User: The target is a MarR-family DNA-binding transcriptional regulator from Actinomycetes, possibly just one domain of it, and the binder is a 94-residue minibinder.

Target sequence: MMGPRATAAHLEAQALAMREHNAYVVLLQDAIARSAGLNGVDLQVVGVLMASGARTPGDLAAEVGVSAGGAITALVDRLERAGYVTRRRDDADRRRVLVEAVPERVLAEVGPVYGRLAARWGAYLETLSDDQVELLTTALATATAINRDEVARLRASR

Starting binder: MLSKKKKKKIESLVEIATALIKKAAKKKDYDLAGEVVKYVFKTVVKNRFDPKELAKEFRKKLKEDDDISPSVYIVILFIIYIILIVFNNGGNSQ

This is the structural model for those sequences.
Amino acid sequence: MMGPRATAAHLEAQALAMREHNAYVVLLQDAIARSAGLNGVDLQVVGVLMASGARTPGDLAAEVGVSAGGAITALVDRLERAGYVTRRRDDADRRRVLVEAVPERVLAEVGPVYGRLAARWGAYLETLSDDQVELLTTALATATAINRDEVARLRASR
Amino acid sequence: MLSKKKKKKIESLVEIATALIKKAAKKKDYDLAGEVVKYVFKTVVKNRFDPKELAKEFRKKLKEDDDISPSVYIVILFIIYIILIVFNNGGNSQ
Repeated sequence: MMGPRATAAHLEAQALAMREHNAYVVLLQDAIARSAGLNGVDLQVVGVLMASGARTPGDLAAEVGVSAGGAITALVDRLERAGYVTRRRDDADRRRVLVEAVPERVLAEVGPVYGRLAARWGAYLETLSDDQVELLTTALATATAINRDEVARLRASR
Repeated sequence: MLSKKKKKKIESLVEIATALIKKAAKKKDYDLAGEVVKYVFKTVVKNRFDPKELAKEFRKKLKEDDDISPSVYIVILFIIYIILIVFNNGGNSQ
């Protein structure tokens, strides 16, 4: 009895589920940051360093959208004091400083969180057929692509 | 060249972690799954394991072990993903 279109009730349920999930993704990131003694921008900088390796403070400022002067310096000082990053001199230009993450410190804070989430999500996926997993995968990939395009649009419109 | 001792330690870590993740999944003990993931990452850092070799050993385990549930599979994929993205790229002296 399924037509090619979802019913209004199903569309409303899907919209609500998506909005609630998006809200809790944001809340989760904030909760992780606070549990580590960090704010959201601090966690973003740590994430960049974990993914890309050592960066200059100027590169970090540009990446996370803070001013290159005192704001990024204070941020890096705070992270170094908390043990999440270290500084070293750039071999290619001895006047430049590179900031790098301390992986053990970072992963001790977030590893258990994502391990619990992965295990719970895996348990849910166990209840689904292969076709249902495929549909779920396509839906998430589509949502990601939509968000990625809008991020690019918004960053370009300034 | 990977030392024989480090290779044995990698194999042991993979066997121990996988067994514990299986136990966690069977008992729906998600806190244990989180603690095992933490243990793996701390062990990688402490022993300076080659992330590519550790990921290879986990992938081998996923292929050869007939008793891997979807829950266990997803946790191990997460471990592989983080090892390769964080430790391989974040070698700091790229």

Where do they meet?

Reply: The site is mostly helical, running from target E104 to E126, with M50 nearby. Small residues such as G115, A118 and G122 lie among larger hydrophobic and charged ones, and the binder covers them with its second and fourth helices. All structures and binding effects here are inferred by computation, not observed. Each round is compared with the parent, the best design so far.

User: What happens to predicted binding when the binder carries Y30R+E35P?

Reply: It probably deteriorates sharply. In the parent, Y30 lies against target A119, R120 and A123, while E35 grazes target P112. The variant cannot be placed reliably. Arginine may repel target R120, and proline may disrupt the binder's second helix.

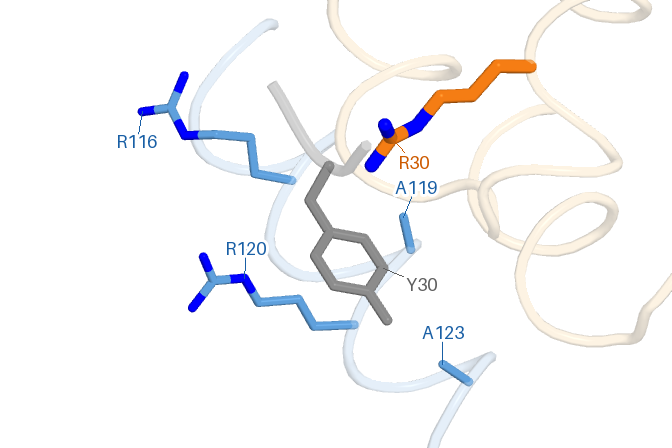
Y30R laid onto the parent's pose, with the old side chain gray, the new one orange, and target R116, A119, R120 and A123 blue. Here and below, any dashes link polar atoms that lie close in one sampled model; the text follows the consensus of the predictions, so the two can differ.

User: Would D31E+S71N be expected to raise or lower binding?

Reply: Lower it, most likely. Binder D31 forms a salt bridge with target R116, and S71 sits against target G122. Both replacements are longer and might spoil a close fit, but no dependable model of the complex emerges to show this.

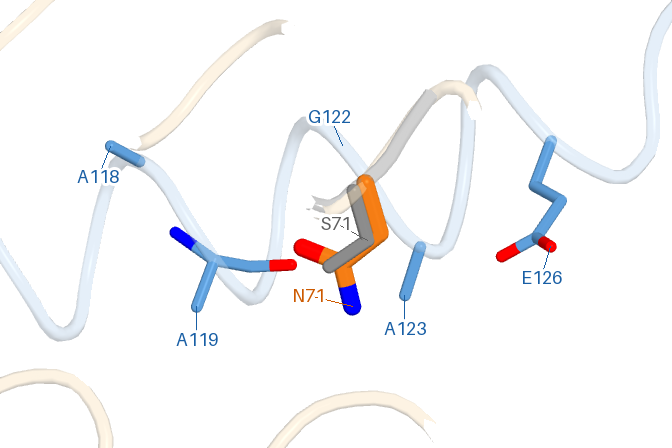
S71N beside target A118, A119, G122, A123 and E126.

User: Does P70L compromise binding?

Reply: Yes, according to the prediction. Binder P70 rests on target E126, whereas the leucine variant's placement is uncertain. Proline often suits the start of a helix, so its rigidity may help position the fourth.

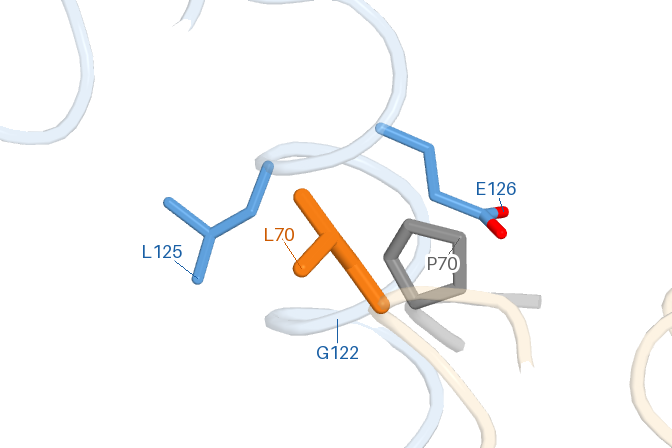
P70L with target G122, L125 and E126.

User: Would the A33V variant bind less well than the parent?

Reply: No, it is predicted to bind better, and it becomes the parent. Binder A33 only brushes target G115 and A119, while valine packs against A119, plausibly filling space above that small residue. The fit also shifts elsewhere: binder S71 gains target A123 and F78 gains G115, while binder Y30, V37 and F41 lose target A123, G115 and G111, respectively.

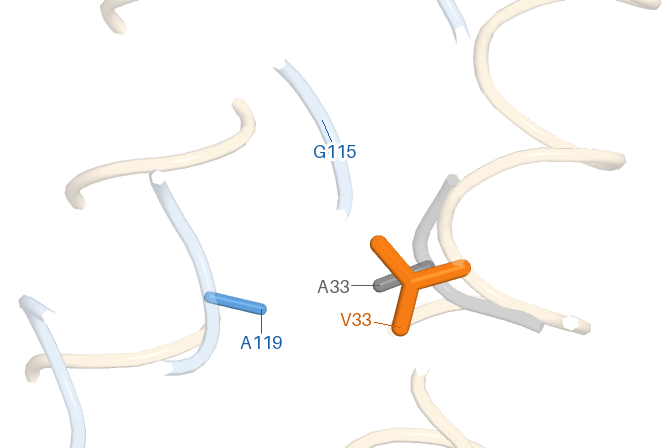
A33V facing target G115 and A119.

User: Is binding impaired by G34M+N89L?

Reply: Yes, severe impairment is predicted. Binder G34 lies just within reach of target P112 and R116, and N89 hydrogen-bonds to the backbone of target A51. The variant has no trustworthy pose, but methionine may crowd the interface, and a leucine side chain cannot form that bond.

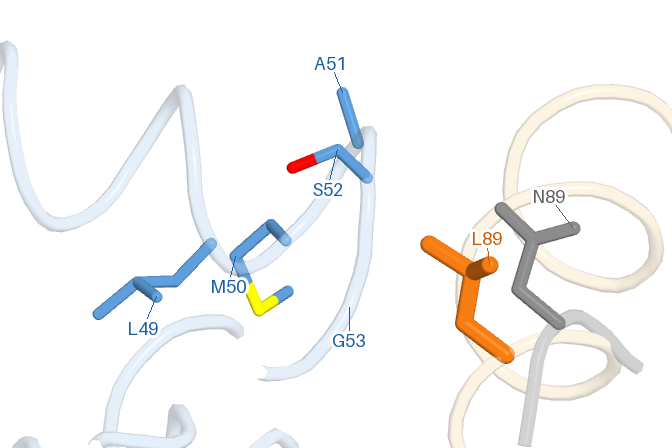
N89L laid onto the parent's pose, with target L49 through G53.

User: How does modelled binding respond to V45Y+G90Y?

Reply: It probably improves, and both substitutions carry forward. Binder Y45 keeps the contact valine makes with target E104. G90 has no stable partner, but Y90 reaches target P103. Aromatic rings pack well against proline, which could explain the gain, though either tyrosine may contribute.

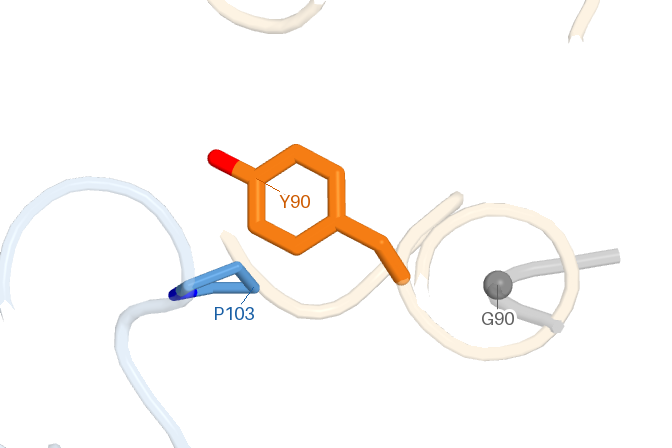
G90Y next to target P103.

User: Is F78V+N92E predicted to raise or lower binding?

Reply: Lower it, in all likelihood. Binder F78 covers target Y114 and G115, whereas valine meets A118 instead, and binder V33 picks up G115. Binder position 92, in a loop, makes no lasting contact either way. Losing the ring is the likelier cause, although it is not isolated.

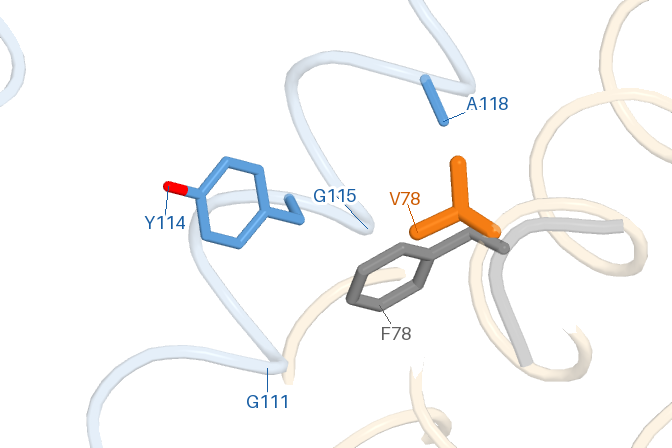
F78V with target G111, Y114, G115 and A118.

User: Does V75R+F78A compromise binding relative to the parent?

Reply: Yes, it is expected to compromise it badly. In the parent, V75 sits on target A118 and A119, beside F78 on target Y114 and G115. The variant's contacts are uncertain, but it plausibly pushes a long, charged side chain into a nonpolar patch while stripping away the neighbouring ring.

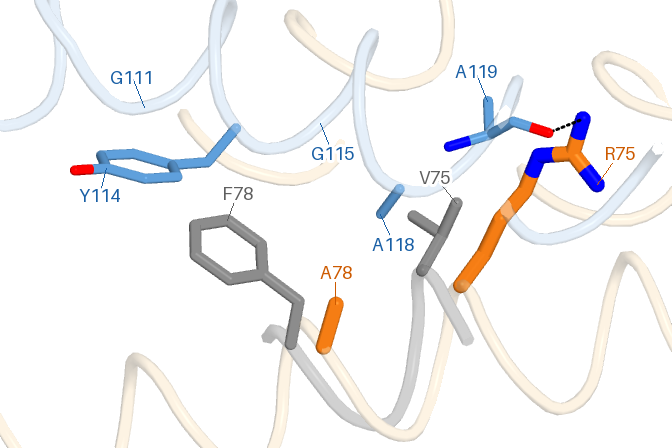
V75R+F78A with target G111, Y114, G115, A118 and A119.

User: Would D31G+Y45I bind less well?

Reply: Yes, less well, as modelled. Binder D31 by now only skims target R116, as does glycine. Isoleucine keeps tyrosine's contact with target E104, and binder Y90 gains target G53. These contacts do not explain the decline, though glycine may loosen the helix.

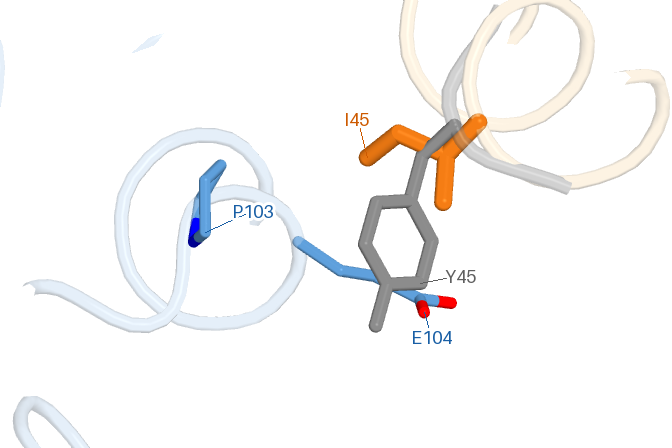
Y45I beside target P103 and E104.

User: Is binding impaired by S69D+N89L?

Reply: Yes, it is expected to be impaired. Binder S69 lightly touches target E126, so aspartate brings negative charges together. Leucine packs against target A51 and S52 but gives up N89's hydrogen bond to the A51 backbone. Binder S71 also loses its bond to the backbone of target A119. Repulsion and lost bonds could both matter.

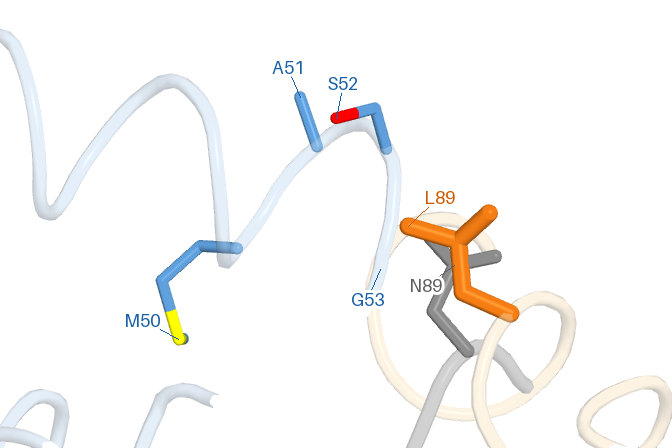
N89L with target M50, A51, S52 and G53.

User: What happens to computed binding with Y30L+N89I?

Reply: It probably falls steeply. At binder position 30, leucine retains target R116 and R120 but loses A119. Isoleucine at 89 still touches target S52 but lacks the bond to A51. Reduced packing and an unsatisfied backbone group may share the blame.

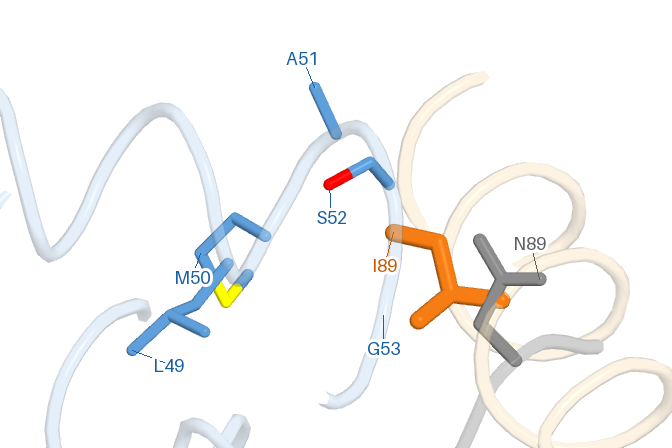
N89I alongside target L49 through G53.

User: Would F78P be expected to strengthen or weaken binding?

Reply: Weaken it, most likely. Phenylalanine's packing against target Y114 and G115 disappears, and proline finds no steady partner. Binder S71 loses its bond to target A119, although Y90 gains target L49 and G53. The cost may come from the missing ring, a distorted helix, or both.

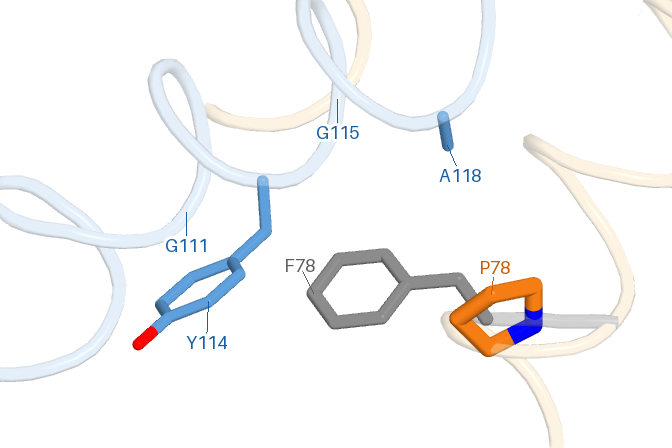
F78P with target G111, Y114, G115 and A118.

User: Does G34A+N92D compromise binding?

Reply: Yes, the prediction is that it does. Alanine presses on target P112 and R116, which glycine merely grazes, while binder V37 loses target G111. Binder position 92 stays unengaged. Even a methyl group at 34 may hold the helices apart, consistent with the G34M round, though neither substitution appears alone.

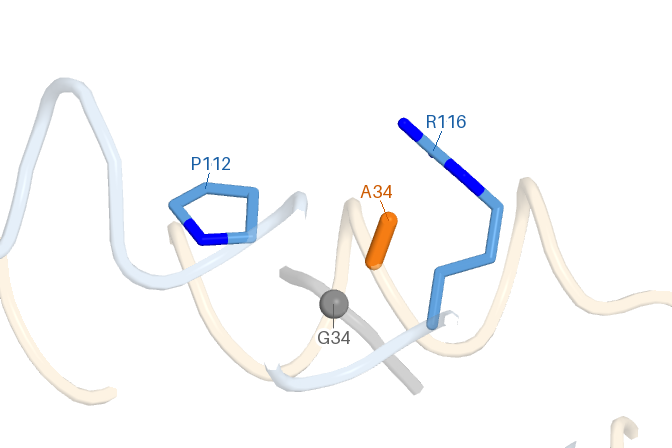
G34A facing target P112 and R116.

User: Would the I82D+N89V variant bind less well than the parent?

Reply: Yes, far less well, by prediction. Aspartate still meets target L107, but puts a charge where isoleucine offers a hydrophobic match. Valine loses N89's hydrogen bond and only skirts target L49 through G53. Either could be costly. Meanwhile, binder V37 gains target P112, and K38 loses target A108.

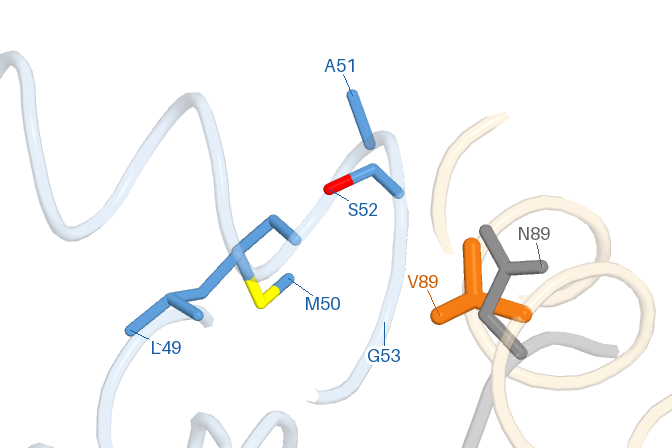
N89V near target L49 through G53.

User: Is binding impaired by F87M?

Reply: No, it is predicted to be roughly preserved, and the parent stays. Binder F87 touches target L107, while methionine has no persistent contact. Binder Y90 gains target L49 and G53, so the ring at 87 is perhaps dispensable, or its loss is offset.

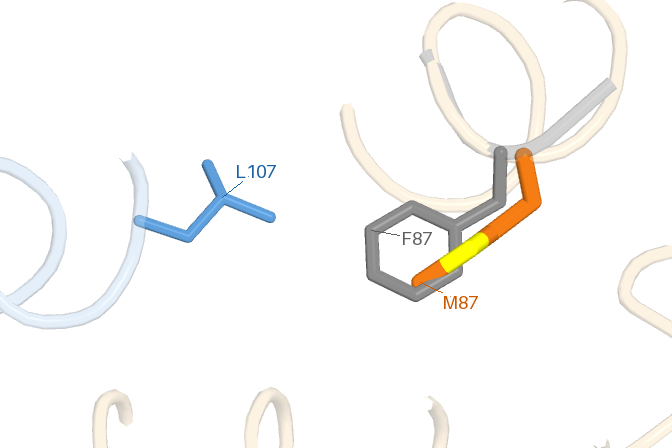
F87M with target L107.

User: What becomes of predicted binding when the binder carries S71A+I74Q?

Reply: It probably improves, making this the new parent. Alanine trades serine's hydrogen bond to the target A119 backbone for packing against that residue, and keeps A123. Glutamine retains isoleucine's contacts with target A118 and G122 and extends to L125. Binder Y90 also gains target L49. Alanine's suitability for a snug helical interface and glutamine's reach may both help.

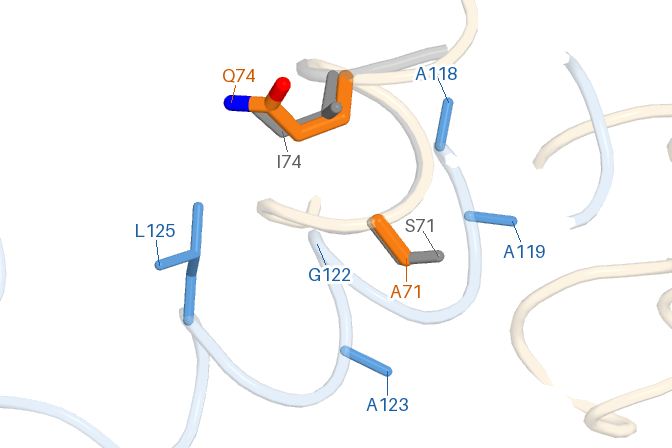
S71A+I74Q with target A118, A119, G122, A123 and L125.

User: Would S69T be expected to raise or lower binding?

Reply: Neither; it would likely leave predicted binding about the same, so the parent keeps serine. Both of these small, neutral side chains only brush target E126.

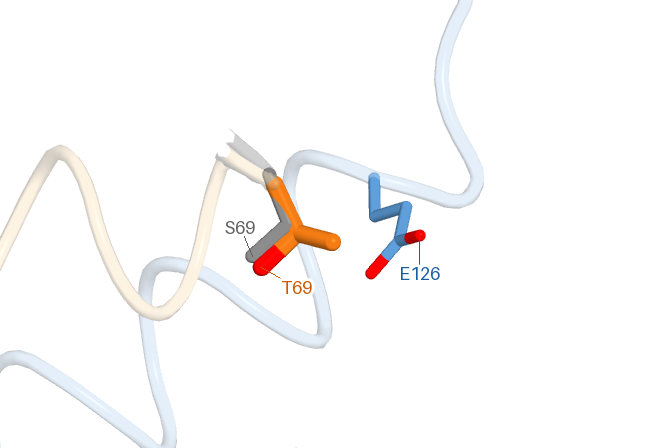
S69T beside target E126.

User: Does I82M+L84E compromise binding?

Reply: No, it is a predicted improvement, and both substitutions are kept. Methionine, like isoleucine, lies against target L107, while binder position 84 has no stable target contact before or after. Binder K42, F78 and N89 gain target A108, G111 and S52, respectively, while binder V86 loses target M50 and F87 loses L107. Flexible methionine may let the helices settle differently, but glutamate could also act indirectly.

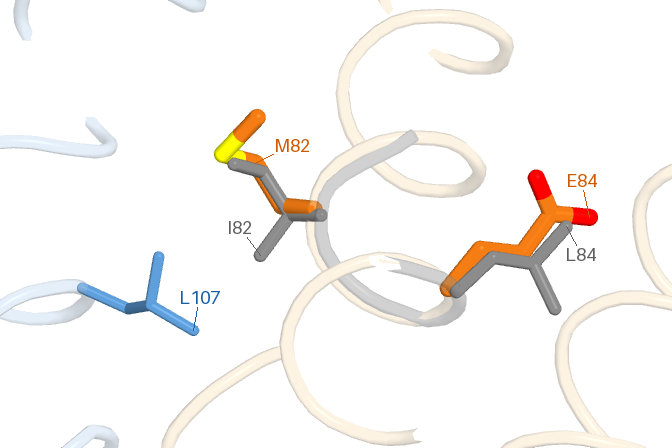
I82M+L84E with target L107.

User: Which design comes out best overall?

Reply: The one carrying A33V+V45Y+S71A+I74Q+I82M+L84E+G90Y. It is predicted to bind far better than the starting design, and its interface is modelled with confidence.

Final binder: MLSKKKKKKIESLVEIATALIKKAAKKKDYDLVGEVVKYVFKTVYKNRFDPKELAKEFRKKLKEDDDISPAVYQVILFIIYMIEIVFNNYGNSQ

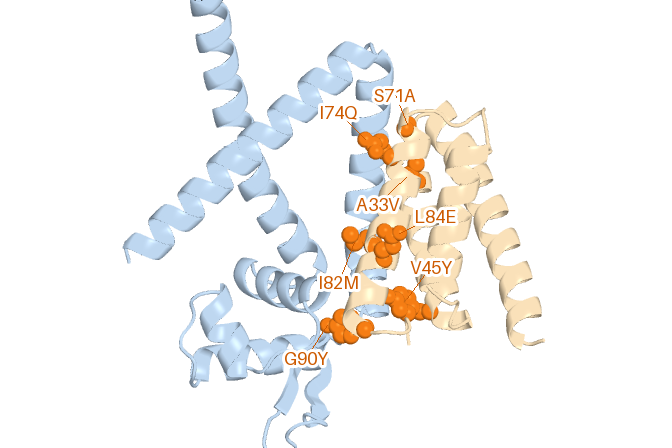
The final complex, with the target pale blue, the binder pale orange, and side chains that differ from the start as orange spheres.

User: What does this target want from a binder?

Reply: The predictions favor close packing over the target's glycine- and alanine-rich surface. On the binder, that means compact side chains at V33, A71 and V75, glycine at 34, proline at 70 and a broad ring at F78. Around these, Y30 lies across target R116, A119 and R120, Q74 reaches target L125, and hydrophobic M82 meets target L107.

At the other end of the site, they favor side chains that can both pack and form hydrogen bonds. In the final model, binder N89 bonds to the backbone of target M50 and A51, Y90 bonds to the backbone of target L49 and A101, and both Y45 and Y90 rest on target P103. Binder positions 69 and 87 tolerate conservative changes.

The predictions disfavor proline in the middle of the binding helices, charge at binder positions 75 and 82, like charges near target R120 or E126, added bulk at binder 34, and hydrophobic replacements for N89. Most of these lessons rest on paired substitutions, so the most direct evidence supports valine at 33, proline at 70, and phenylalanine over proline at 78.